Target, the PH domain of anillin-like protein 3 from Caenorhabditis elegans: DMEYRGFLHILHDSASPLERAKKVPIWHKYWSLLHRGAILFWSTPQEEVHEKVPIFQIDLTKCTNNSIEESREMSQGAEHEFHIELLIDQDPDLIEKRRVILAAESSDHLNSWLSAINDTLD

Starting nanobody: EVQLVESGGGLVQPGRSLTLSCAASGFAFSFYVMGWYRQAPGKQRELVAAIFETNAKYADSVKGRFTISRDNAKNSIYLQMNSLRPEDTALYYCAAEFWGFTAINYWGQGTQVTVSS

The two are predicted to dock like this:
């Protein structure tokens, strides 16, 4: 499959990661690469060039969505009106799926990411 | 490839101690909330302890008895379990959650702790 690169924003909880009651959404921008069924994330493009270990990765083979669609439900931060939601099944013993909320730099870029992700899920 | 490898489980008598270890690889360790979860037979998996940087949080049932620690240089976390009780018997899992994230965990395969007379 083709590779796709660009910036993606991931929606995070509040600034205190151990305080689960906080509900202040914060978007963080990452340099992102779709490669061989996974999305890999770094802080900067230079980190990818220098082959640093990714900060985070999403294994799309564990994504349980049949297809990925735009959603407005998680645009509480107002910076990204449209985003996509991935439902990831990390552990068969857990009932609840994990959600990853992604936004792109523009609607056109989000559509490109959406197309590339859906092609990988086929 | 992300890996979380637990070790240190075993059979111990009530009142004794164990130390669990978890070695992590494949991600930028310092950006993660690391934690220990446990699952007893027939029960749901529950949080035991979690740590981000120097801040730790514990389940009420283990406060004062268990201590979580992390060593970023070794990409590892530890769980010191003192004054063990039969109800601490469970499969203990290492877990990594990207800080501030609403969605993604990595899980280890687990290490068994059995507390029995």
């Amino acid at each position: 499959d083709m590779e796709y690169r660009g910036f993606l924003h991931i929606l995070h909880d509040s600034a205190s990661p151990l305080e689960r009651a906080k509900k202040v959404p914060i978007w963080h921008k990452y340099w992102s690469l779709l490669h061989r069924g996974a999305i890999l994330f770094w802080s900067t493009p230079q980190e990818e060039v220098h082959e640093k270990v990714p900060i985070f990765q999403i294994d799309l083979t564990k994504c349980t969505n049949n297809s990925i669609e735009e959603s407005r439900e998680m645009s509480q931060g107002a910076e990204h009106e449209f985003h996509i939601e991935l439902l990831i099944d990390q552990d068969p013993d857990l009932i609840e799926k994990r959600r990853v909320i992604l936004a792109a730099e523009s609607s056109d870029h989000l559509n490109s990411w959406l197309s590339a992700i859906n092609d990988t899920l086929d | 490839e992300v890996q979380l490898v637990e070790s240190g489980g075993g059979l111990v008598q009530p009142g004794r101690s164990l130390t669990l270890s978890c070695a992590a690889s494949g991600f930028a360790f310092s950006f993660y909330v690391m934690g220990w979860y446990r699952q007893a037979p027939g029960k749901q998996r529950e949080l035991v302890a979690a740590i981000f940087e120097t801040n730790a949080k514990y389940a009420d049932s283990v406060k004062g008895r268990f201590t979580i620690s992390r060593d970023n240089a070794k990409n590892s976390i530890y769980l010191q379990m003192n004054s063990l009780r039969p109800e601490d018997t469970a499969l203990y899992y290492c877990a990594a959650e990207f800080w501030g994230f609403t969605a993604i965990n990595y899980w280890g395969q687990g290490t068994q702790v059995t507390v029995s007379s």

The site on the target combined strand residues, including Ile10, His12, Tyr30, Ile55 to Ile58 and Arg98 to Val100, with loop residues such as Asp13 to Leu18. The starting nanobody could not be placed on the target with confidence. All structures and outcomes here were computed, not measured in an assay. Numbering is sequential along each chain and follows no antibody scheme.

## Round 1: Thr102Ser

Thr102Ser, in CDR3, gave a large predicted gain in affinity and became the working design. The nanobody now adopted a defined pose, although Ser102 only grazed target Asp13, Arg20 and Lys23. Such light contacts did not explain the gain; removing threonine's branching methyl group may have let the loop settle.

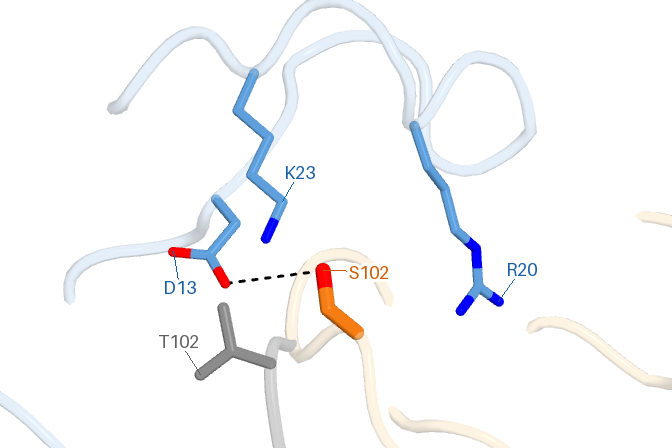
Thr102Ser, with the old binder laid onto the new pose, showing the old side chain in gray, the new in orange and target Asp13, Arg20 and Lys23 in blue. Each close-up shows one of several predicted models, with close polar atoms joined by dashes; some don't hold up in repeat predictions, and the text doesn't count them.

## Round 2: Phe27Asp + Tyr32Met + Phe101Leu

Predicted affinity was far lower with Phe27Asp + Tyr32Met + Phe101Leu. Previously, Phe101 had packed against target Ile10, His12, Phe56, Arg98 and Val100, Tyr32 had hydrogen-bonded to the target's Ile55 backbone, and Phe27 had made glancing contact. Without these three rings no reliable pose remained, though no single mutation could be blamed.

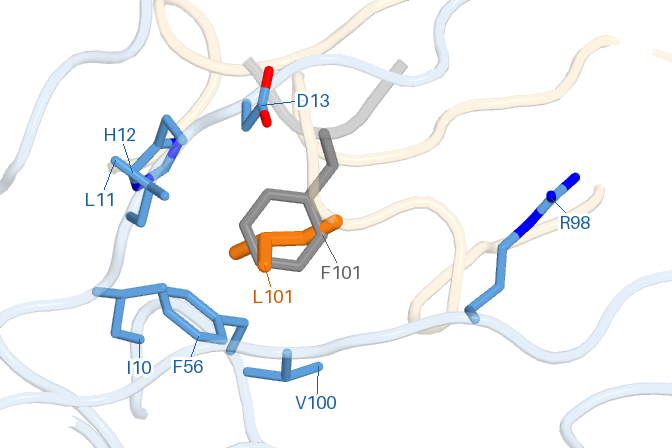
Phe101Leu among target Ile10, His12, Phe56, Arg98 and Val100.

## Round 3: Tyr32Val

Tyr32Val alone was expected to reduce affinity sharply. The CDR1 tyrosine had reached the backbone of target Ile55, and with valine the complex could no longer be modelled confidently. A short, branched side chain probably could not fill the ring's place.

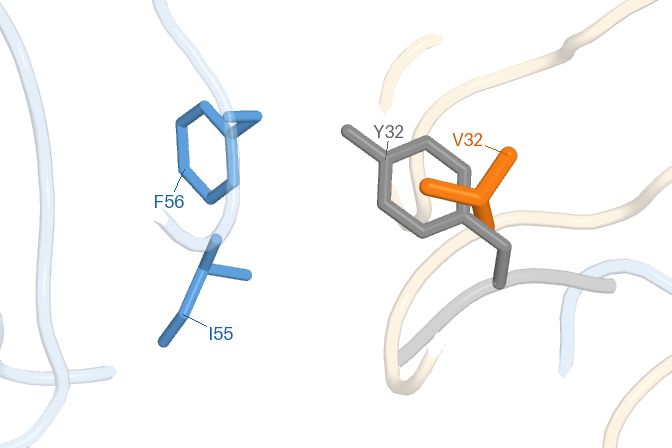
Tyr32Val beside target Ile55 and Phe56.

## Round 4: Gly100Tyr

Gly100Tyr was computed to be strongly unfavorable. Gly100 had formed a main-chain hydrogen bond with target Asp13, whereas the variant had no dependable pose. So close an approach of two backbones may require glycine's small size or flexibility.

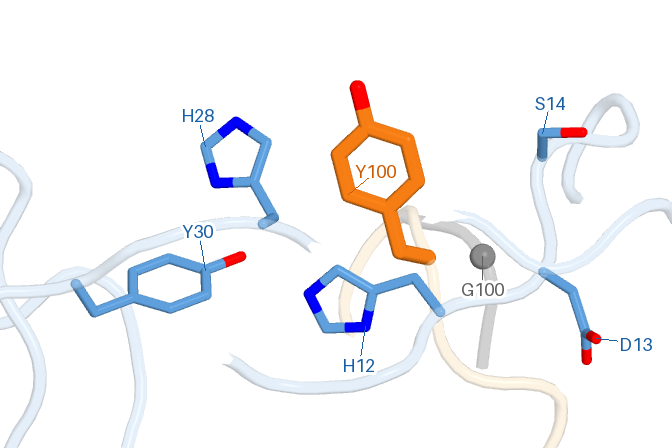
Gly100Tyr near target His12, Asp13, Ser14, His28 and Tyr30.

## Round 5: Ala28Lys + Trp99Ser

The predicted effect of Ala28Lys + Trp99Ser was negative. Lys28 preserved alanine's contacts with target Pro54 and Ile55. Trp99, however, had packed against target His12, Ile26 and His28 and hydrogen-bonded to His12 and Tyr30, and serine made no lasting contact. That loss was the likelier cause, although the mutations were not separated.

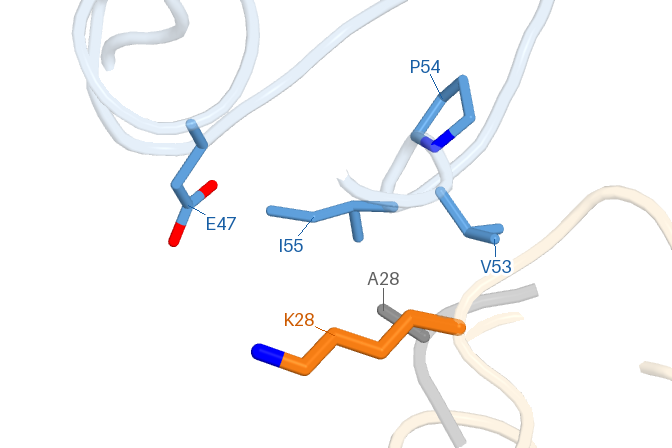
Ala28Lys with target Glu47, Val53, Pro54 and Ile55.

## Round 6: Gly26Phe

Gly26Phe produced a large predicted loss. Both residues only brushed target Val53, but their neighbors changed: Phe27 gained packing against target Lys52 and Val53, while Ala28 lost its backbone hydrogen bond to target Pro54. Replacing the glycine appeared to distort CDR1.

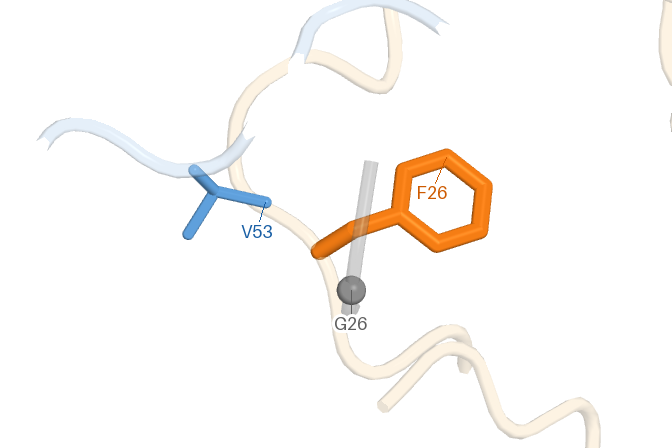
Gly26Phe next to target Val53.

## Round 7: Tyr32Phe + Phe101Ile

Tyr32Phe + Phe101Ile was expected to enhance affinity, and both mutations were carried forward. Lacking the hydroxyl, Phe32 exchanged a hydrogen bond to target Ile55 for packing against target Phe56. The smaller Ile101 retained only target Ile10 and His12 as packing partners. The pose shifted, adding a backbone hydrogen bond from Ala28 to target Ile55 and bringing Val2 onto target Gln57 and Val33 onto target Leu18. The benefit may have come from this overall reseating.

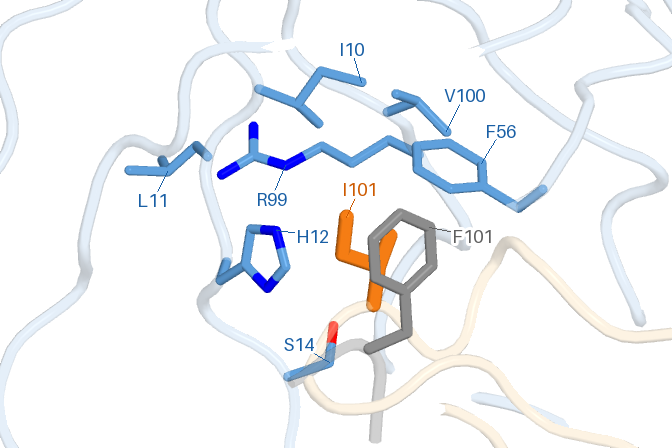
Phe101Ile among target Ile10, His12, Phe56 and Val100.

## Round 8: Ala56Thr + Trp99Glu + Ile101Val

Predicted affinity was higher with Ala56Thr + Trp99Glu + Ile101Val, which became the working design. Each position kept its role: Thr56 skimmed target Leu18, the Glu99 backbone bonded to target His12, and Val101 rested against target Ile10 and His12. Elsewhere, Glu97 gained a salt bridge to target Arg98, Gly100 a backbone hydrogen bond to target Ser14, and Val33 packing against target Pro17. Smaller CDR3 side chains perhaps allowed a closer fit, but no mutation was tested alone.

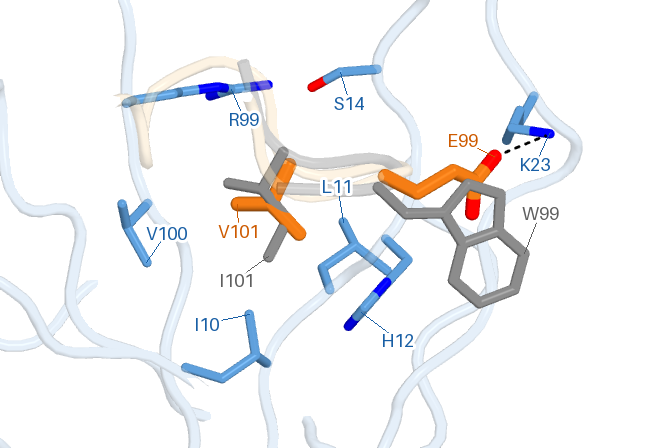
Ile101Val and Trp99Glu with target Ile10, His12, Ser14 and Lys23.

## Round 9: Phe27Gly

Phe27Gly was computed to be unfavorable. Phe27 had touched the target only lightly, from Val53 to Phe56, yet its removal cost the backbone bond from Ala28 to target Pro54 and the packing of binder Val2 and Phe32. The ring probably helped hold CDR1 in shape.

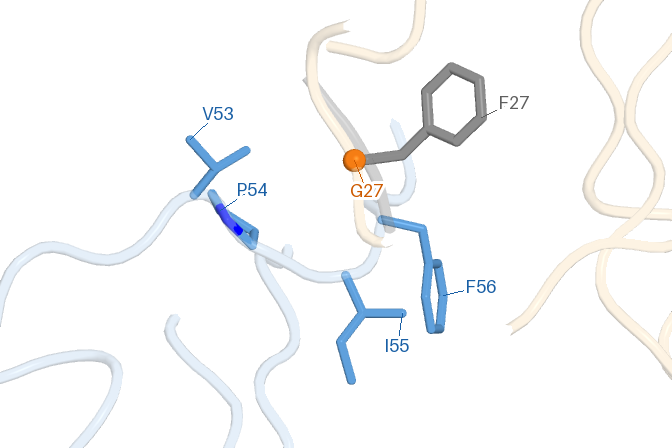
Phe27Gly alongside target Val53 to Phe56.

## Round 10: Ala28Gly + Phe31Gly + Phe98His

Ala28Gly + Phe31Gly + Phe98His left predicted affinity about the same and was not adopted. Both glycines gave up packing against target Ile55, although Gly28 kept its backbone hydrogen bonds. Phe98 had contacted target His12, Tyr30, Ile55 and Phe56, of which histidine retained only Phe56. New packing by binder Val101, Asn105 and Trp107 may have compensated.

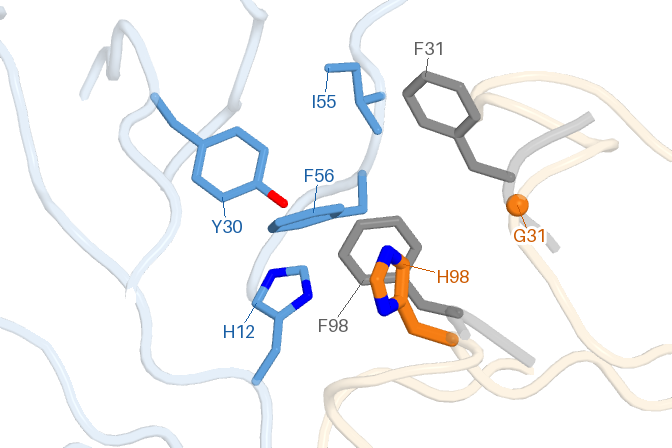
Phe98His and Phe31Gly with target His12, Tyr30, Ile55 and Phe56.

## Round 11: Gly26Leu

The predicted effect of Gly26Leu was strongly negative. Glycine had lain lightly against the target, while leucine found no stable partner, and Ala28 lost its backbone bonds to target Pro54 and Ile55. Together with round 6, this suggested that Gly26 permitted the conformation needed for backbone pairing.

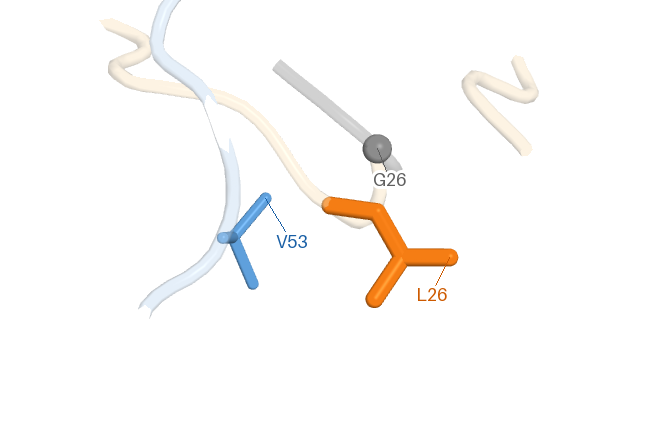
Gly26Leu near target Val53.

## Round 12: Val33Trp + Ser102Glu

Val33Trp + Ser102Glu was computed to be roughly neutral, so the working design stood. Trp33 lay against target Ser16 and Pro17, where valine had met Pro17 and Leu18. Glu102 kept the backbone bond to target Ser14 but lost serine's other hydrogen bonds. It and Glu97 formed salt bridges with target Arg20, while Glu97 lost its bridge to target Arg98, apparently an even exchange.

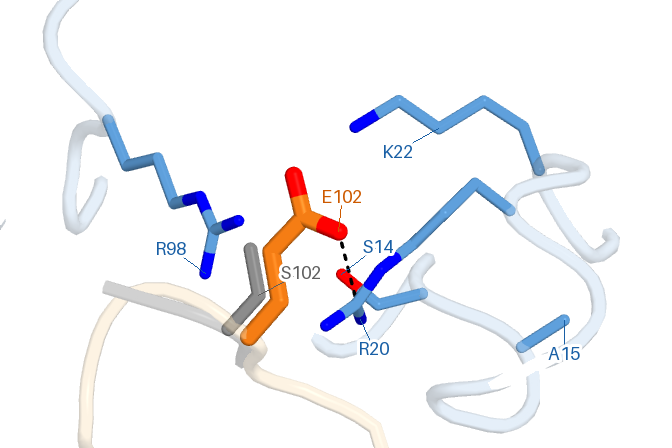
Ser102Glu with target Ser14, Arg20 and Arg98.

## Round 13: Phe98Ser + Ser102Met

A large predicted loss followed Phe98Ser + Ser102Met. Ser98 scarcely reached target Phe56, vacating the largely aromatic patch that phenylalanine had covered. Met102 lay against target Ser14 and Arg98 without serine's hydrogen bonds. Either the lost packing or the lost bonds could have been responsible.

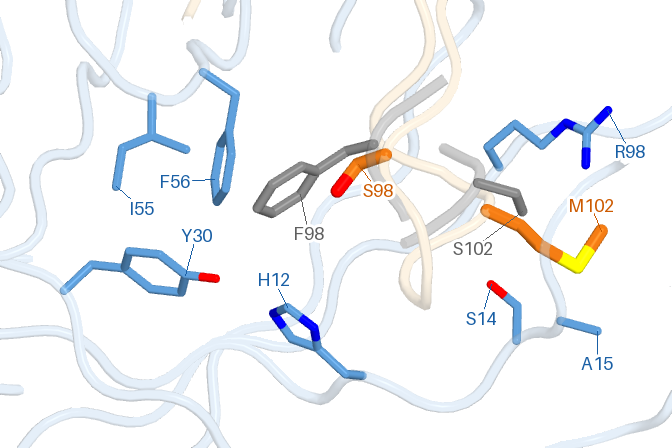
Ser102Met and Phe98Ser with target His12, Ser14, Tyr30, Phe56 and Arg98.

## Round 14: Phe98Leu + Ser102Phe

With Phe98Leu + Ser102Phe, predicted affinity hardly changed, and neither mutation was kept. Leu98 still packed against target Phe56, while Phe102 preserved the backbone bond to target Ser14 and reached target Lys97. The contrast with round 13 suggested that a sizeable nonpolar residue at 98, the backbone bond at 102, or both sustained the interface.

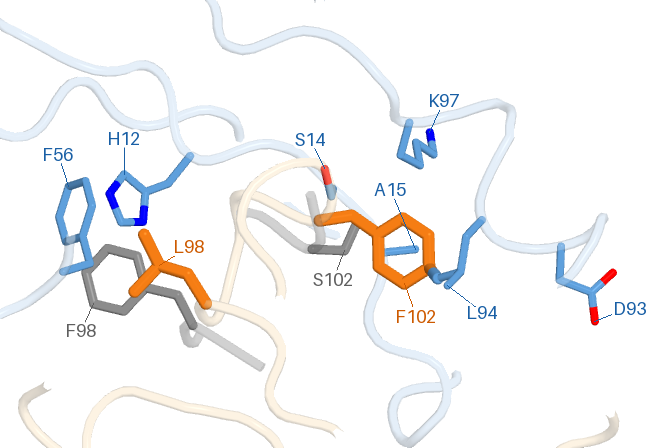
Ser102Phe and Phe98Leu with target His12, Ser14, Phe56 and Lys97.

## Round 15: Phe52Leu + Thr56Asn + Glu97Met

Phe52Leu + Thr56Asn + Glu97Met was expected to reduce affinity greatly. In CDR2, Leu52 only grazed target Leu18, against which phenylalanine had packed, and Asn56 made no persistent contact. Met97 lay against target Pro17 but, being uncharged, could not replace the salt bridge to target Arg98. Both the looser packing and the missing charge plausibly contributed.

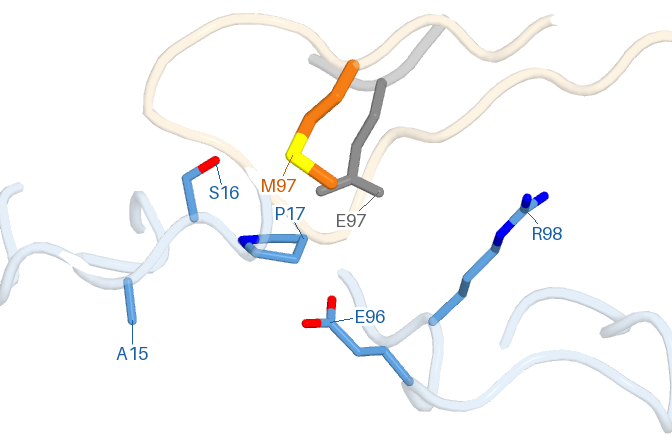
Glu97Met near target Pro17, Glu96 and Arg98.

## Round 16: Ala50Leu + Glu99Arg

The predicted effect of Ala50Leu + Glu99Arg was negligible, and the working design was retained. Leu50 added target Pro17 to alanine's contact with Leu18, but binder Val33 lost both. Arg99 traded the backbone bond to target His12 for a salt bridge to target Glu19, while approaching the like charge of target Lys23. These changes seemed to cancel.

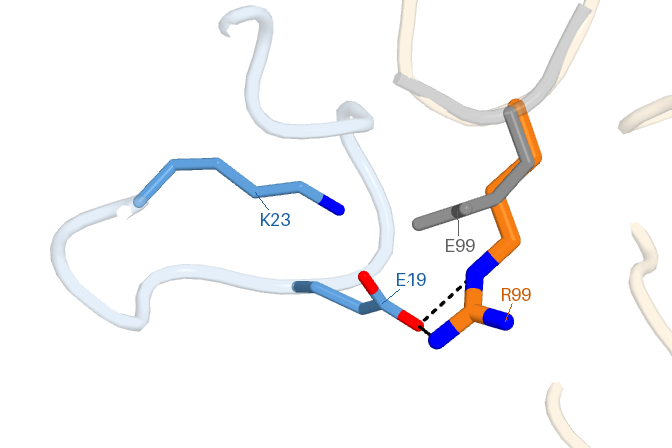
Glu99Arg with target Glu19 and Lys23.

## Round 17: Phe98Glu

Predicted affinity was much lower with Phe98Glu. Glutamate still met target Phe56 but no longer packed against His12, Tyr30 or Ile55. The Glu97 salt bridge and a hydrogen bond from Ser102 to target Ser14 also disappeared. This single mutation implied that a carboxylate suited the aromatic patch poorly and unsettled the rest of CDR3.

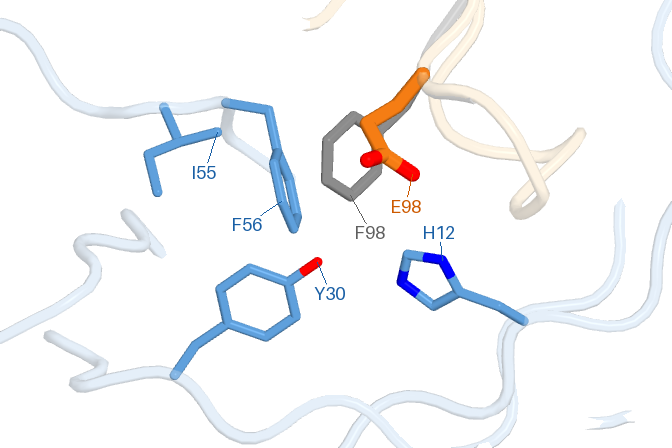
Phe98Glu among target His12, Tyr30, Ile55 and Phe56.

## Round 18: Phe27Met + Lys57Tyr + Phe98Gly

Phe27Met + Lys57Tyr + Phe98Gly was computed to be highly unfavorable. No trustworthy pose emerged. Lys57 had hydrogen-bonded to the target's Pro17 backbone and packed against its Leu18. Stripping the side chain from position 98 was a likely cause, given rounds 13 and 17, but the other mutations may have contributed.

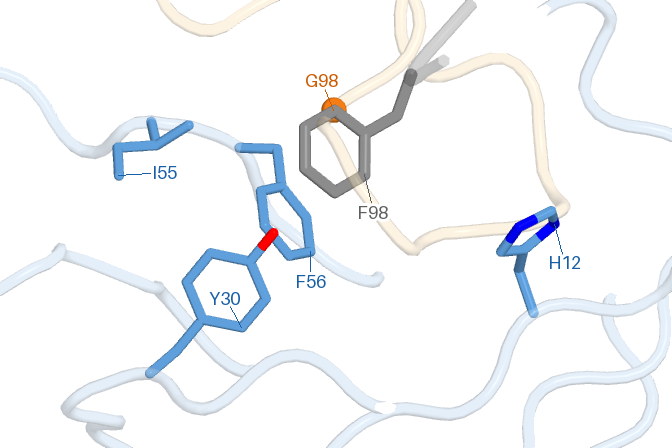
Phe98Gly with target His12, Tyr30, Ile55 and Phe56.

## Round 19: Phe32Trp + Ser102Ile + Tyr106Val

Phe32Trp + Ser102Ile + Tyr106Val brought a large predicted loss. Trp32 stayed against target Phe56 and added a hydrogen bond to the target's Ile55 backbone. Ile102, however, lost serine's hold on target Arg98, Val106 lost tyrosine's bond to the target's Gln57 backbone, and the Glu97 salt bridge broke. Isoleucine, like the starting threonine, branches next to the backbone, which may suit position 102 poorly, though its effect was not isolated.

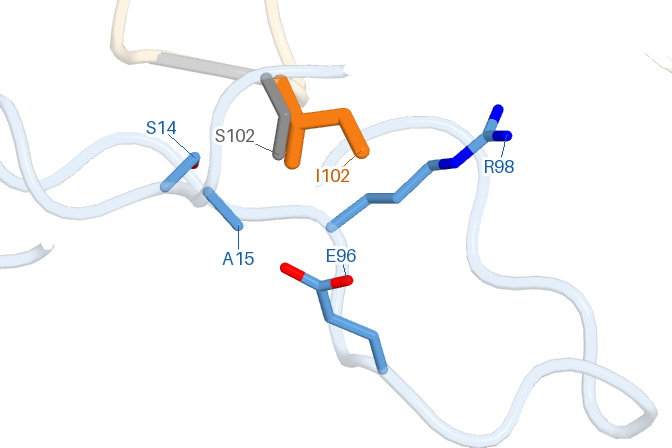
Ser102Ile near target Ser14, Ala15, Glu96 and Arg98.

## The resulting design

The highest-ranked variant was the working design from round 8. It carried Tyr32Phe + Ala56Thr + Trp99Glu + Phe101Val + Thr102Ser relative to the start, with far higher predicted affinity and a confidently modelled interface.

Final nanobody: EVQLVESGGGLVQPGRSLTLSCAASGFAFSFFVMGWYRQAPGKQRELVAAIFETNTKYADSVKGRFTISRDNAKNSIYLQMNSLRPEDTALYYCAAEFEGVSAINYWGQGTQVTVSS

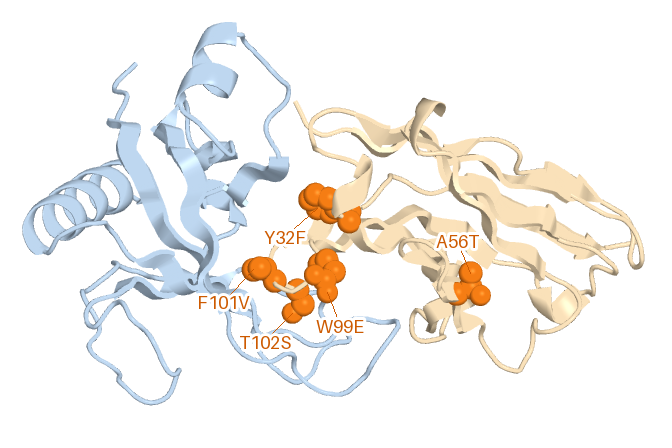
The final complex, with the target in pale blue, the binder in pale orange and the side chains that differ from the start as orange spheres.

The predictions favored a binder that combined backbone hydrogen bonds with nonpolar packing. In CDR1, Ala28 paired with the backbone of target Pro54 and Ile55, apparently supported by Gly26 and Phe27, while an aromatic ring at 32 met target Phe56. In CDR3, Gly100 paired with target Asp13 and Ser14. Position 98 favored phenylalanine against target His12, Tyr30, Ile55 and Phe56, although leucine and histidine were tolerated in combinations. A compact hydrophobic residue sufficed at 101, and serine suited 102, where glutamate and phenylalanine were also accommodated alongside other mutations. Around this core, Val33, Ala50, Phe52 and Lys57 surrounded target Leu18, and acidic Glu97 paired with target Arg98.

The predictions argued most clearly against bulky replacements for binder Gly26 or Gly100, glycine at 27, valine at 32 and glutamate at 98. With less certainty, they also disfavored very small residues at 98 and side chains that branch next to the backbone at 102.